Q: How does a nanobody grip a patch of helices and loops where small side chains offer little to bury and polar groups need partners to replace water? The patch belongs to an HMA domain-containing protein from Actinomycetota.

Target: MNAKRQMKVGRETSEVTYIVLNMDSDHSETTVSDRLLANPGVDAVVVDLERKGVTVRGQHLDVLALRASIESVGYQAA

Starting nanobody: EVQLVESGGGQVETGGSLRLSCQASGSLSSLDIVAWFRQRPGKEREFVATIATSDGSTTYGSSVKGRFTISRDNAKSTVYLQMNSLKPEDTAVYYCYAQRYKSNSWGQGTQVTVSS

Here is the predicted structure of the unmutated complex.
Amino acid sequence: MNAKRQMKVGRETSEVTYIVLNMDSDHSETTVSDRLLANPGVDAVVVDLERKGVTVRGQHLDVLALRASIESVGYQAA
Amino acid sequence: EVQLVESGGGQVETGGSLRLSCQASGSLSSLDIVAWFRQRPGKEREFVATIATSDGSTTYGSSVKGRFTISRDNAKSTVYLQMNSLKPEDTAVYYCYAQRYKSNSWGQGTQVTVSS
Repeated sequence: MNAKRQMKVGRETSEVTYIVLNMDSDHSETTVSDRLLANPGVDAVVVDLERKGVTVRGQHLDVLALRASIESVGYQAA
Repeated sequence: EVQLVESGGGQVETGGSLRLSCQASGSLSSLDIVAWFRQRPGKEREFVATIATSDGSTTYGSSVKGRFTISRDNAKSTVYLQMNSLKPEDTAVYYCYAQRYKSNSWGQGTQVTVSS
């Protein structure tokens, strides 16, 4: 049996969560999500309107570009 | 990949104005947004302004709203940042940024220095 460690060394999926203070509608959710998904490396965006959280998942995420994407559509990332 | 070239930086006194230009290598209509960012000495790069290429809508960072204006000239494939009422804290390297689906580009930056 080959060493499973080499075959099972998992890819690290990067994840970052932003608090977006002025996000309060389904339209806001779609606009923010679409802009974030346009970034290279982003695989998924999960929005929690109740907690005002936006979680971005992917690989090789550029956290500055992601924050900038949120702010570029008029929202405030904490 | 779209290439971006900034110009128009320089030194200006407090209260003065400058206009930055960002020329893109292709049509602006092939991009989704064009934006300006800046990196102040010792700080992280931060958002300044953006323009959506589809409808021309704009957004601004809170520290520049009311003083800076982003605009475009589609015929020249150029986006501008008009900077008025400049303050020493506006001193930074200003970067042009463009995004289309799964592709983004940064310019090399242009220095703006506001003296007191």

A: It has to combine close packing with well-placed polar contacts. All structures and outcomes here are computed, not measured, and each change in binding reflects how a model rates that variant's interface. Numbering runs sequentially along each chain, with no antibody scheme.

At the start, the binder's framework meets a target helix: F37 rests on A68, R45 on L64, and F47 on E71 and S72. In CDR1, binder I33 touches target R35, while CDR3 lies by target A38 and the following loop.

Q: The first candidate changes binder Y to L at position 97 and K to W at 102, both in CDR3. Y97 grazes target N39, while K102 hydrogen-bonds to the backbone of target L37, N39 and V42 and pairs its own backbone with A38. What happens?

A: This is expected to hurt badly, and no reliable pose emerges. Lysine's amine can donate to several backbone carbonyls at once, which tryptophan cannot, though the lost tyrosine may matter too.

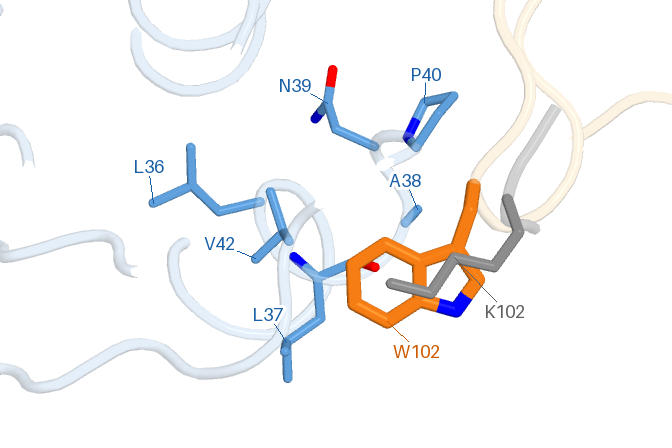
K to W at 102 near target L37, N39 and V42, overlaid on the earlier pose, with the old side chain gray, the new one orange and target residues blue. Each close-up shows one of several predicted models, with close polar atoms joined by dashes; only those that persist from model to model count as bonds in the text.

Q: What about D to M at position 32 in CDR1, Y to K at 97 and N to Y at 104? D32 brushes target R35, Y97 brushes N39, and N104 lies against P40.

A: The trio is expected to hurt severely, leaving the placement uncertain. Trading an acid for methionine and adding a lysine may be unwelcome near target R35, but the causes cannot be separated.

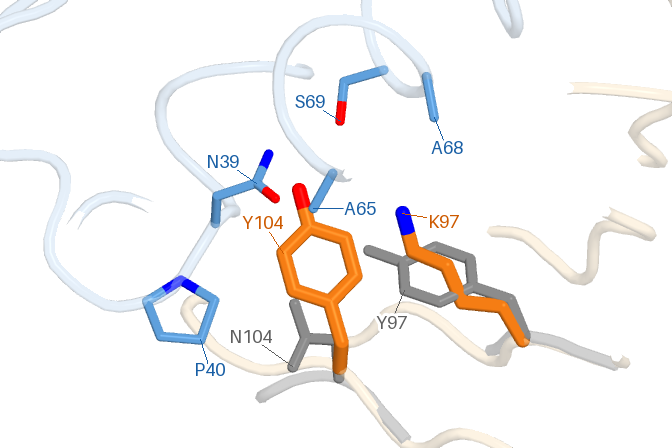
N to Y at 104 and Y to K at 97, overlaid on the earlier pose near target N39, P40 and A65.

Q: Take K to R at position 102 and N to Q at 104, the residues on the target's loop backbone and P40.

A: Conservative as they are, they are expected to hurt, and the pose is unreliable. Arginine keeps the charge but spreads it over a flat group, so the loop may need lysine's compact tip. The longer glutamine could also be responsible.

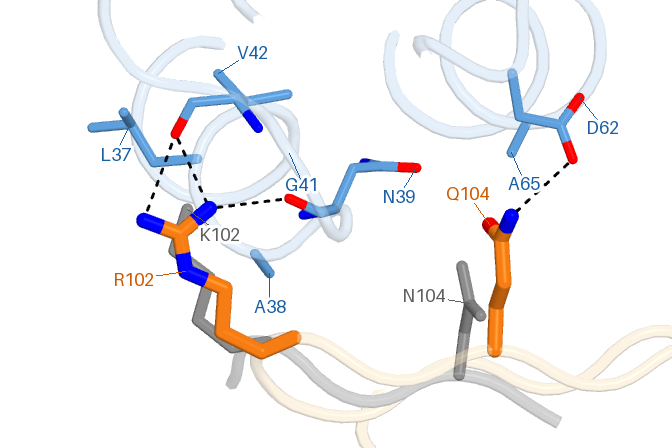
K to R at 102 and N to Q at 104, with target L37, N39 and V42.

Q: And T to L at position 50 in CDR2, Y to S at 97 and K to V at 102? T50 contacts target S72, Y97 skims N39, and K102 bonds to the loop.

A: These are expected to hurt, with no trustworthy pose. Valine lacks lysine's reach and amine, and leucine may crowd target S72. The starting design remains the parent sequence.

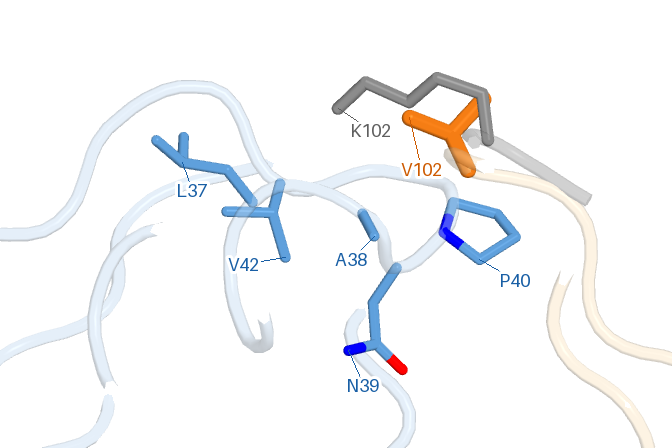
K to V at 102, overlaid on the earlier pose beside target L37, N39 and V42.

Q: Suppose K goes to L at position 102 and S to E at 103. K102 has its backbone partners, and S103 only just reaches target A38 and P40.

A: That is expected to hurt greatly, and the model cannot place the binder confidently. Leucine's side chain offers no hydrogen bonds, and glutamate adds negative charge near the carbonyls that lysine probably satisfies.

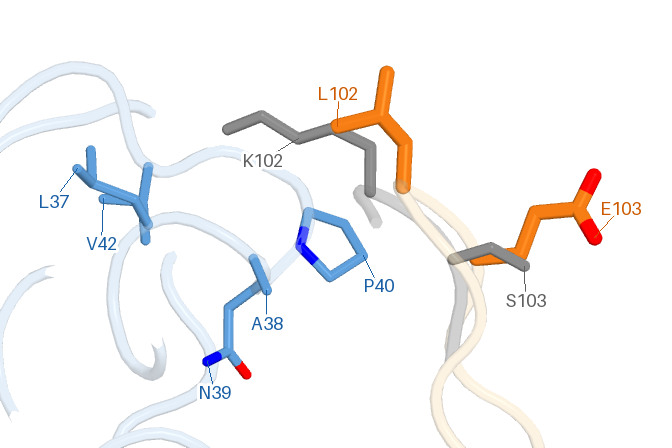
K to L at 102 and S to E at 103, overlaid on the earlier pose near target A38, N39 and P40.

Q: How about T to S at position 50, A to F at 52 and Q to E at 99? T50 sits on target S72, A52 has no stable contact, and Q99 lies on A38.

A: The set is expected to help and becomes the parent sequence. Binder S50 still packs on target S72 and now hydrogen-bonds to its backbone, while F52 reaches V73. E99 forms a salt bridge with target R35 and both touches and hydrogen-bonds to S69.

Elsewhere, binder D32 settles against R35, I33 against S72, and Y97 bonds to the backbone of A65. Charge pairing, extra hydrophobic cover and a closer fit plausibly all contribute.

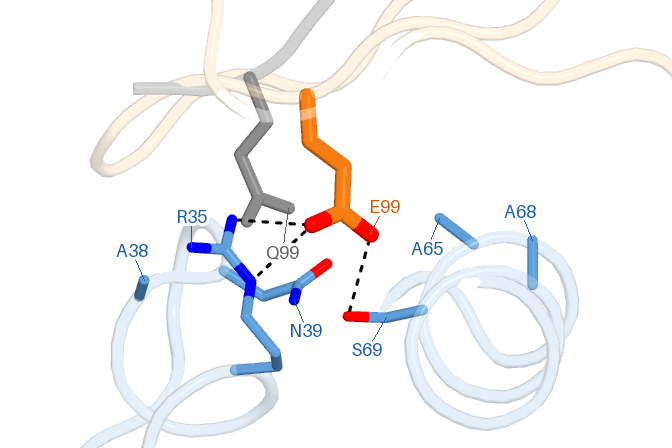
Q to E at 99, with target R35, A38 and S69.

Q: The next candidate has R to G at position 100 and Y to W at 101. R100 hardly meets target A38, and Y101 leans on it.

A: The pair is expected to help, so both carry forward. W101 leans on A38 too, G100 only grazes target R35 and A38, and binder Y97 loses its bond to A65. The contacts don't explain the gain. Glycine may let CDR3 bend more easily or remove a positive charge near R35, and tryptophan offers a broader face.

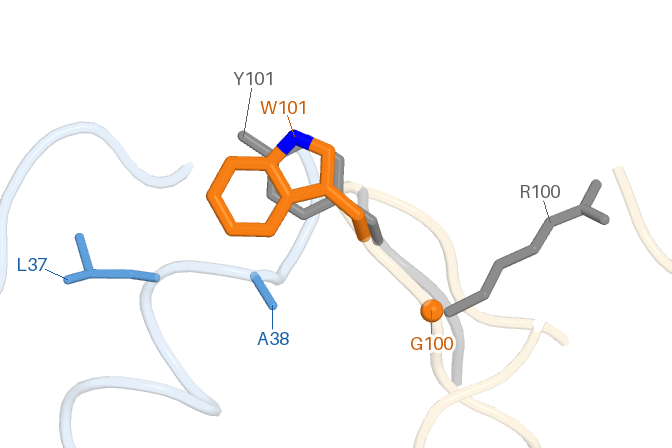
Y to W at 101 and R to G at 100, beside target L37 and A38.

Q: What follows from E to Q at position 99, G to R at 100 and N to E at 104? E99 engages target R35 and S69, G100 skims R35 and A38, and N104 now hydrogen-bonds to N39.

A: They are expected to hurt heavily. Q99 hydrogen-bonds to target R35 and touches A38, but the salt bridge is gone, and R100 merely brushes A38. E104 rests on target P40, close to the like charge of D62. Binder I33 leaves R35, although Y97 gains a bond to S69 and W101 reaches L37. Poorer charge matching probably outweighs those gains.

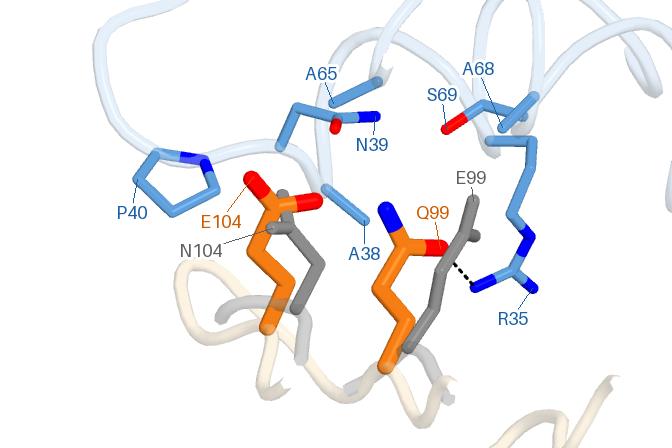
E to Q at 99 and N to E at 104, with target R35, N39, P40 and S69.

Q: Consider S to T at position 50, T to V at 53 and N to E at 104. S50 bonds to target S72, T53 has no lasting contact, and N104 bonds to N39.

A: Together they are expected to hurt sharply, and no dependable pose results. Glutamate may again be repelled by target D62, and threonine's extra methyl may disturb the bond to S72.

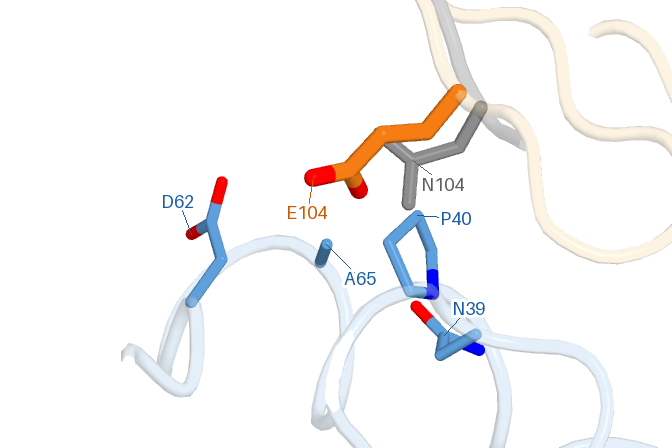
N to E at 104, near target N39, P40 and D62.

Q: What of G to S at position 100, lightly touching target R35 and A38, with K to P at 102, which holds the target's loop?

A: This candidate is expected to hurt badly and has no convincing placement. Proline removes both the amine and the backbone NH, and losing glycine may further restrict CDR3.

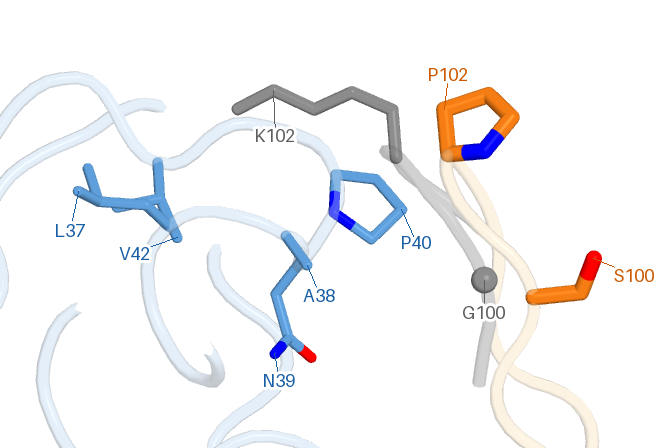
K to P at 102 and G to S at 100, with target L37, A38, N39 and V42.

Q: And G to E at position 100 with W to L at 101? G100 is at the fringe of target R35 and A38, and W101 covers A38.

A: The combination is expected to hurt a great deal, and the pose is unresolved. An acid near target R35 might look attractive, but the position may require glycine's flexibility, and leucine offers less cover for A38.

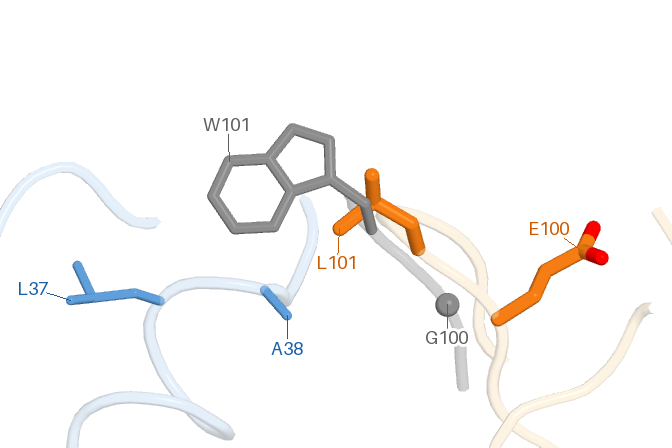
W to L at 101 and G to E at 100, beside target L37 and A38.

Q: Next is L to F at position 31 in CDR1, with S to T at 103. L31 makes no steady contact, and S103 brushes target A38 and P40.

A: These are expected to help, and they join the parent sequence. Neither new residue gains a contact. However, binder Y97 now hydrogen-bonds to target S69, E99 packs against R35, and framework W106 meets L64. The effect seems indirect, perhaps through the shape of the binder's loops.

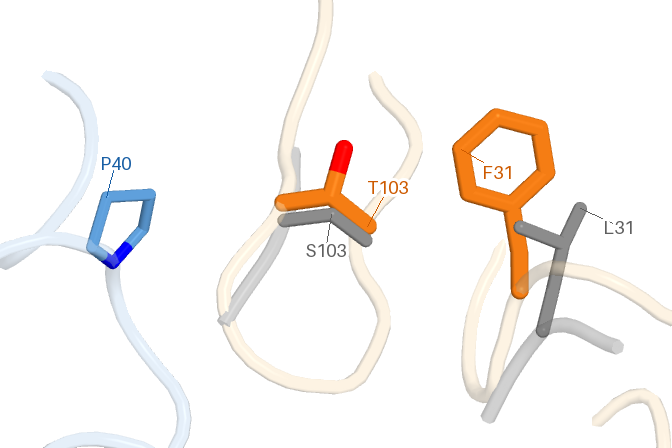
S to T at 103 and L to F at 31, with target P40.

Q: What if S becomes A at position 50 and T becomes N at 103? S50 bonds to the backbone of target S72, and T103 skims A38 and P40.

A: The change is expected to hurt severely, with no firm pose. Alanine fits in serine's space but lacks its hydroxyl, suggesting that smallness is not enough, although asparagine could also unsettle CDR3.

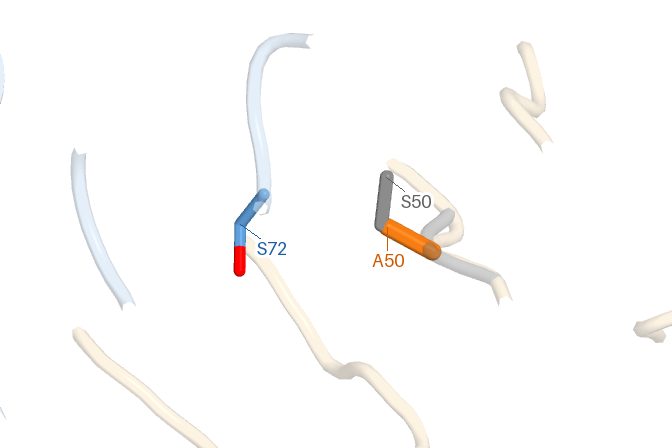
S to A at 50, overlaid on the earlier pose beside target S72.

Q: Take S to T at position 50, G to R at 100 and W to Y at 101. These residues respectively bond to target S72, graze R35 and A38, and rest on A38.

A: Restoring these starting residues is expected to hurt greatly, and the placement becomes doubtful. That supports their replacements as a group without showing which matters most.

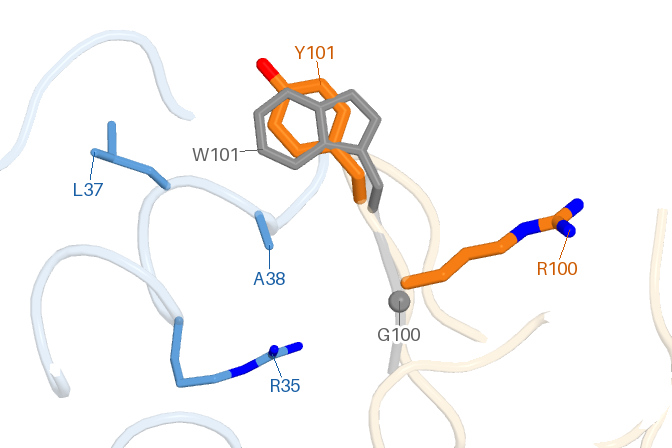
W to Y at 101 and G to R at 100, with target R35, L37 and A38.

Q: How do F to L at position 52, E to Q at 99 and W to L at 101 fare? F52 covers target V73, E99 holds R35 and S69, and W101 covers A38.

A: They are expected to hurt. L52 has no steady contact, and L101 scarcely reaches target A38. Q99 hydrogen-bonds to target R35 and its backbone but forms no salt bridge. The leucines seem too short, and a neutral amide probably substitutes poorly for the acid.

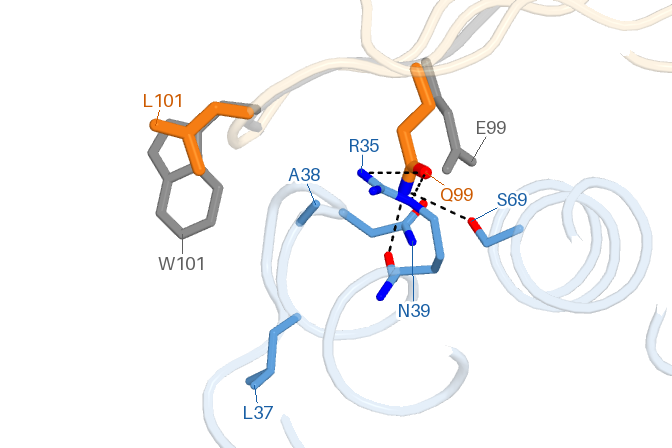
E to Q at 99 and W to L at 101, with target R35, A38 and S69.

Q: And Y to H at position 97 with G to S at 100? Y97 lies on target A68 and hydrogen-bonds to S69 and the backbone of A65, while G100 brushes R35 and A38.

A: Both together are expected to hurt heavily, giving no credible pose. Histidine may be too short to bridge those helix residues, and giving up glycine may cost something too.

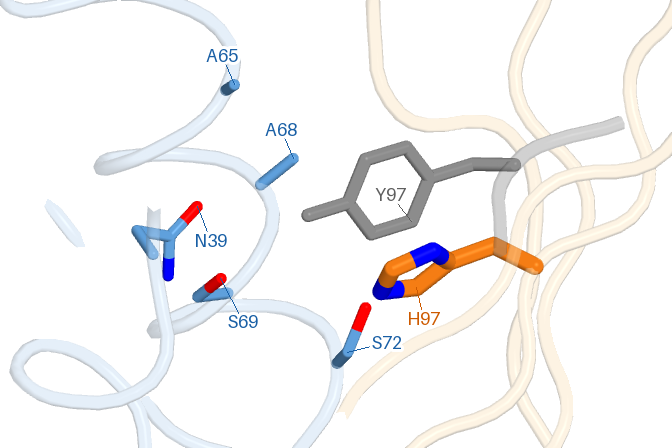
Y to H at 97, with target A65, A68 and S69.

Q: What about S to F at position 50 and F to W at 52, which respectively bond to target S72 and pack on V73?

A: This pair is expected to hurt badly, leaving the binder without a clear placement. Phenylalanine removes the hydroxyl, and the two larger side chains probably crowd the end of the target's helix.

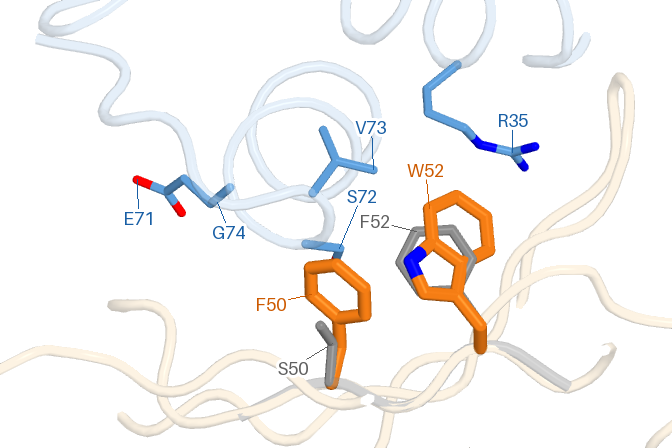
F to W at 52 and S to F at 50, overlaid on the earlier pose near target S72 and V73.

Q: Which design comes out best overall?

A: The parent sequence carrying F31, S50, F52, E99, G100, W101 and T103. Its modelled interface is confident, and it is predicted to bind far better than the start.

Final nanobody: EVQLVESGGGQVETGGSLRLSCQASGSLSSFDIVAWFRQRPGKEREFVASIFTSDGSTTYGSSVKGRFTISRDNAKSTVYLQMNSLKPEDTAVYYCYAEGWKTNSWGQGTQVTVSS

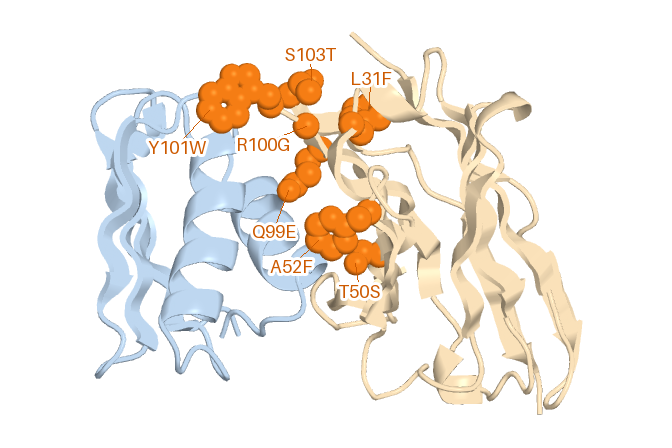
The final complex, with the target pale blue, the binder pale orange and side chains that differ from the start as orange spheres.

Q: What does this target want from a binder?

A: Substitutions always come in groups here, so each preference is an inference. The predictions favor lysine at binder position 102 for the target's loop backbone, and acids at 32 and 99 for target R35. They favor serine's small hydroxyl side chain at 50 against target S72, and a neutral asparagine at 104 by N39 and P40.

Aromatics supply much of the packing: binder F52 on target V73, W101 on A38, and Y97 on A68, with hydrogen bonds to A65 and S69. Framework F37, R45, F47 and W106 cover the same helix. Glycine at 100, and F31 with T103, seem to contribute indirectly.

The predictions argue against replacing binder K102, even with arginine, or Y97. They also disfavor bulk at 50, any side chain tried in place of G100, leucine at 52 or 101, a neutral amide at 99, and an acid at 104 near target D62.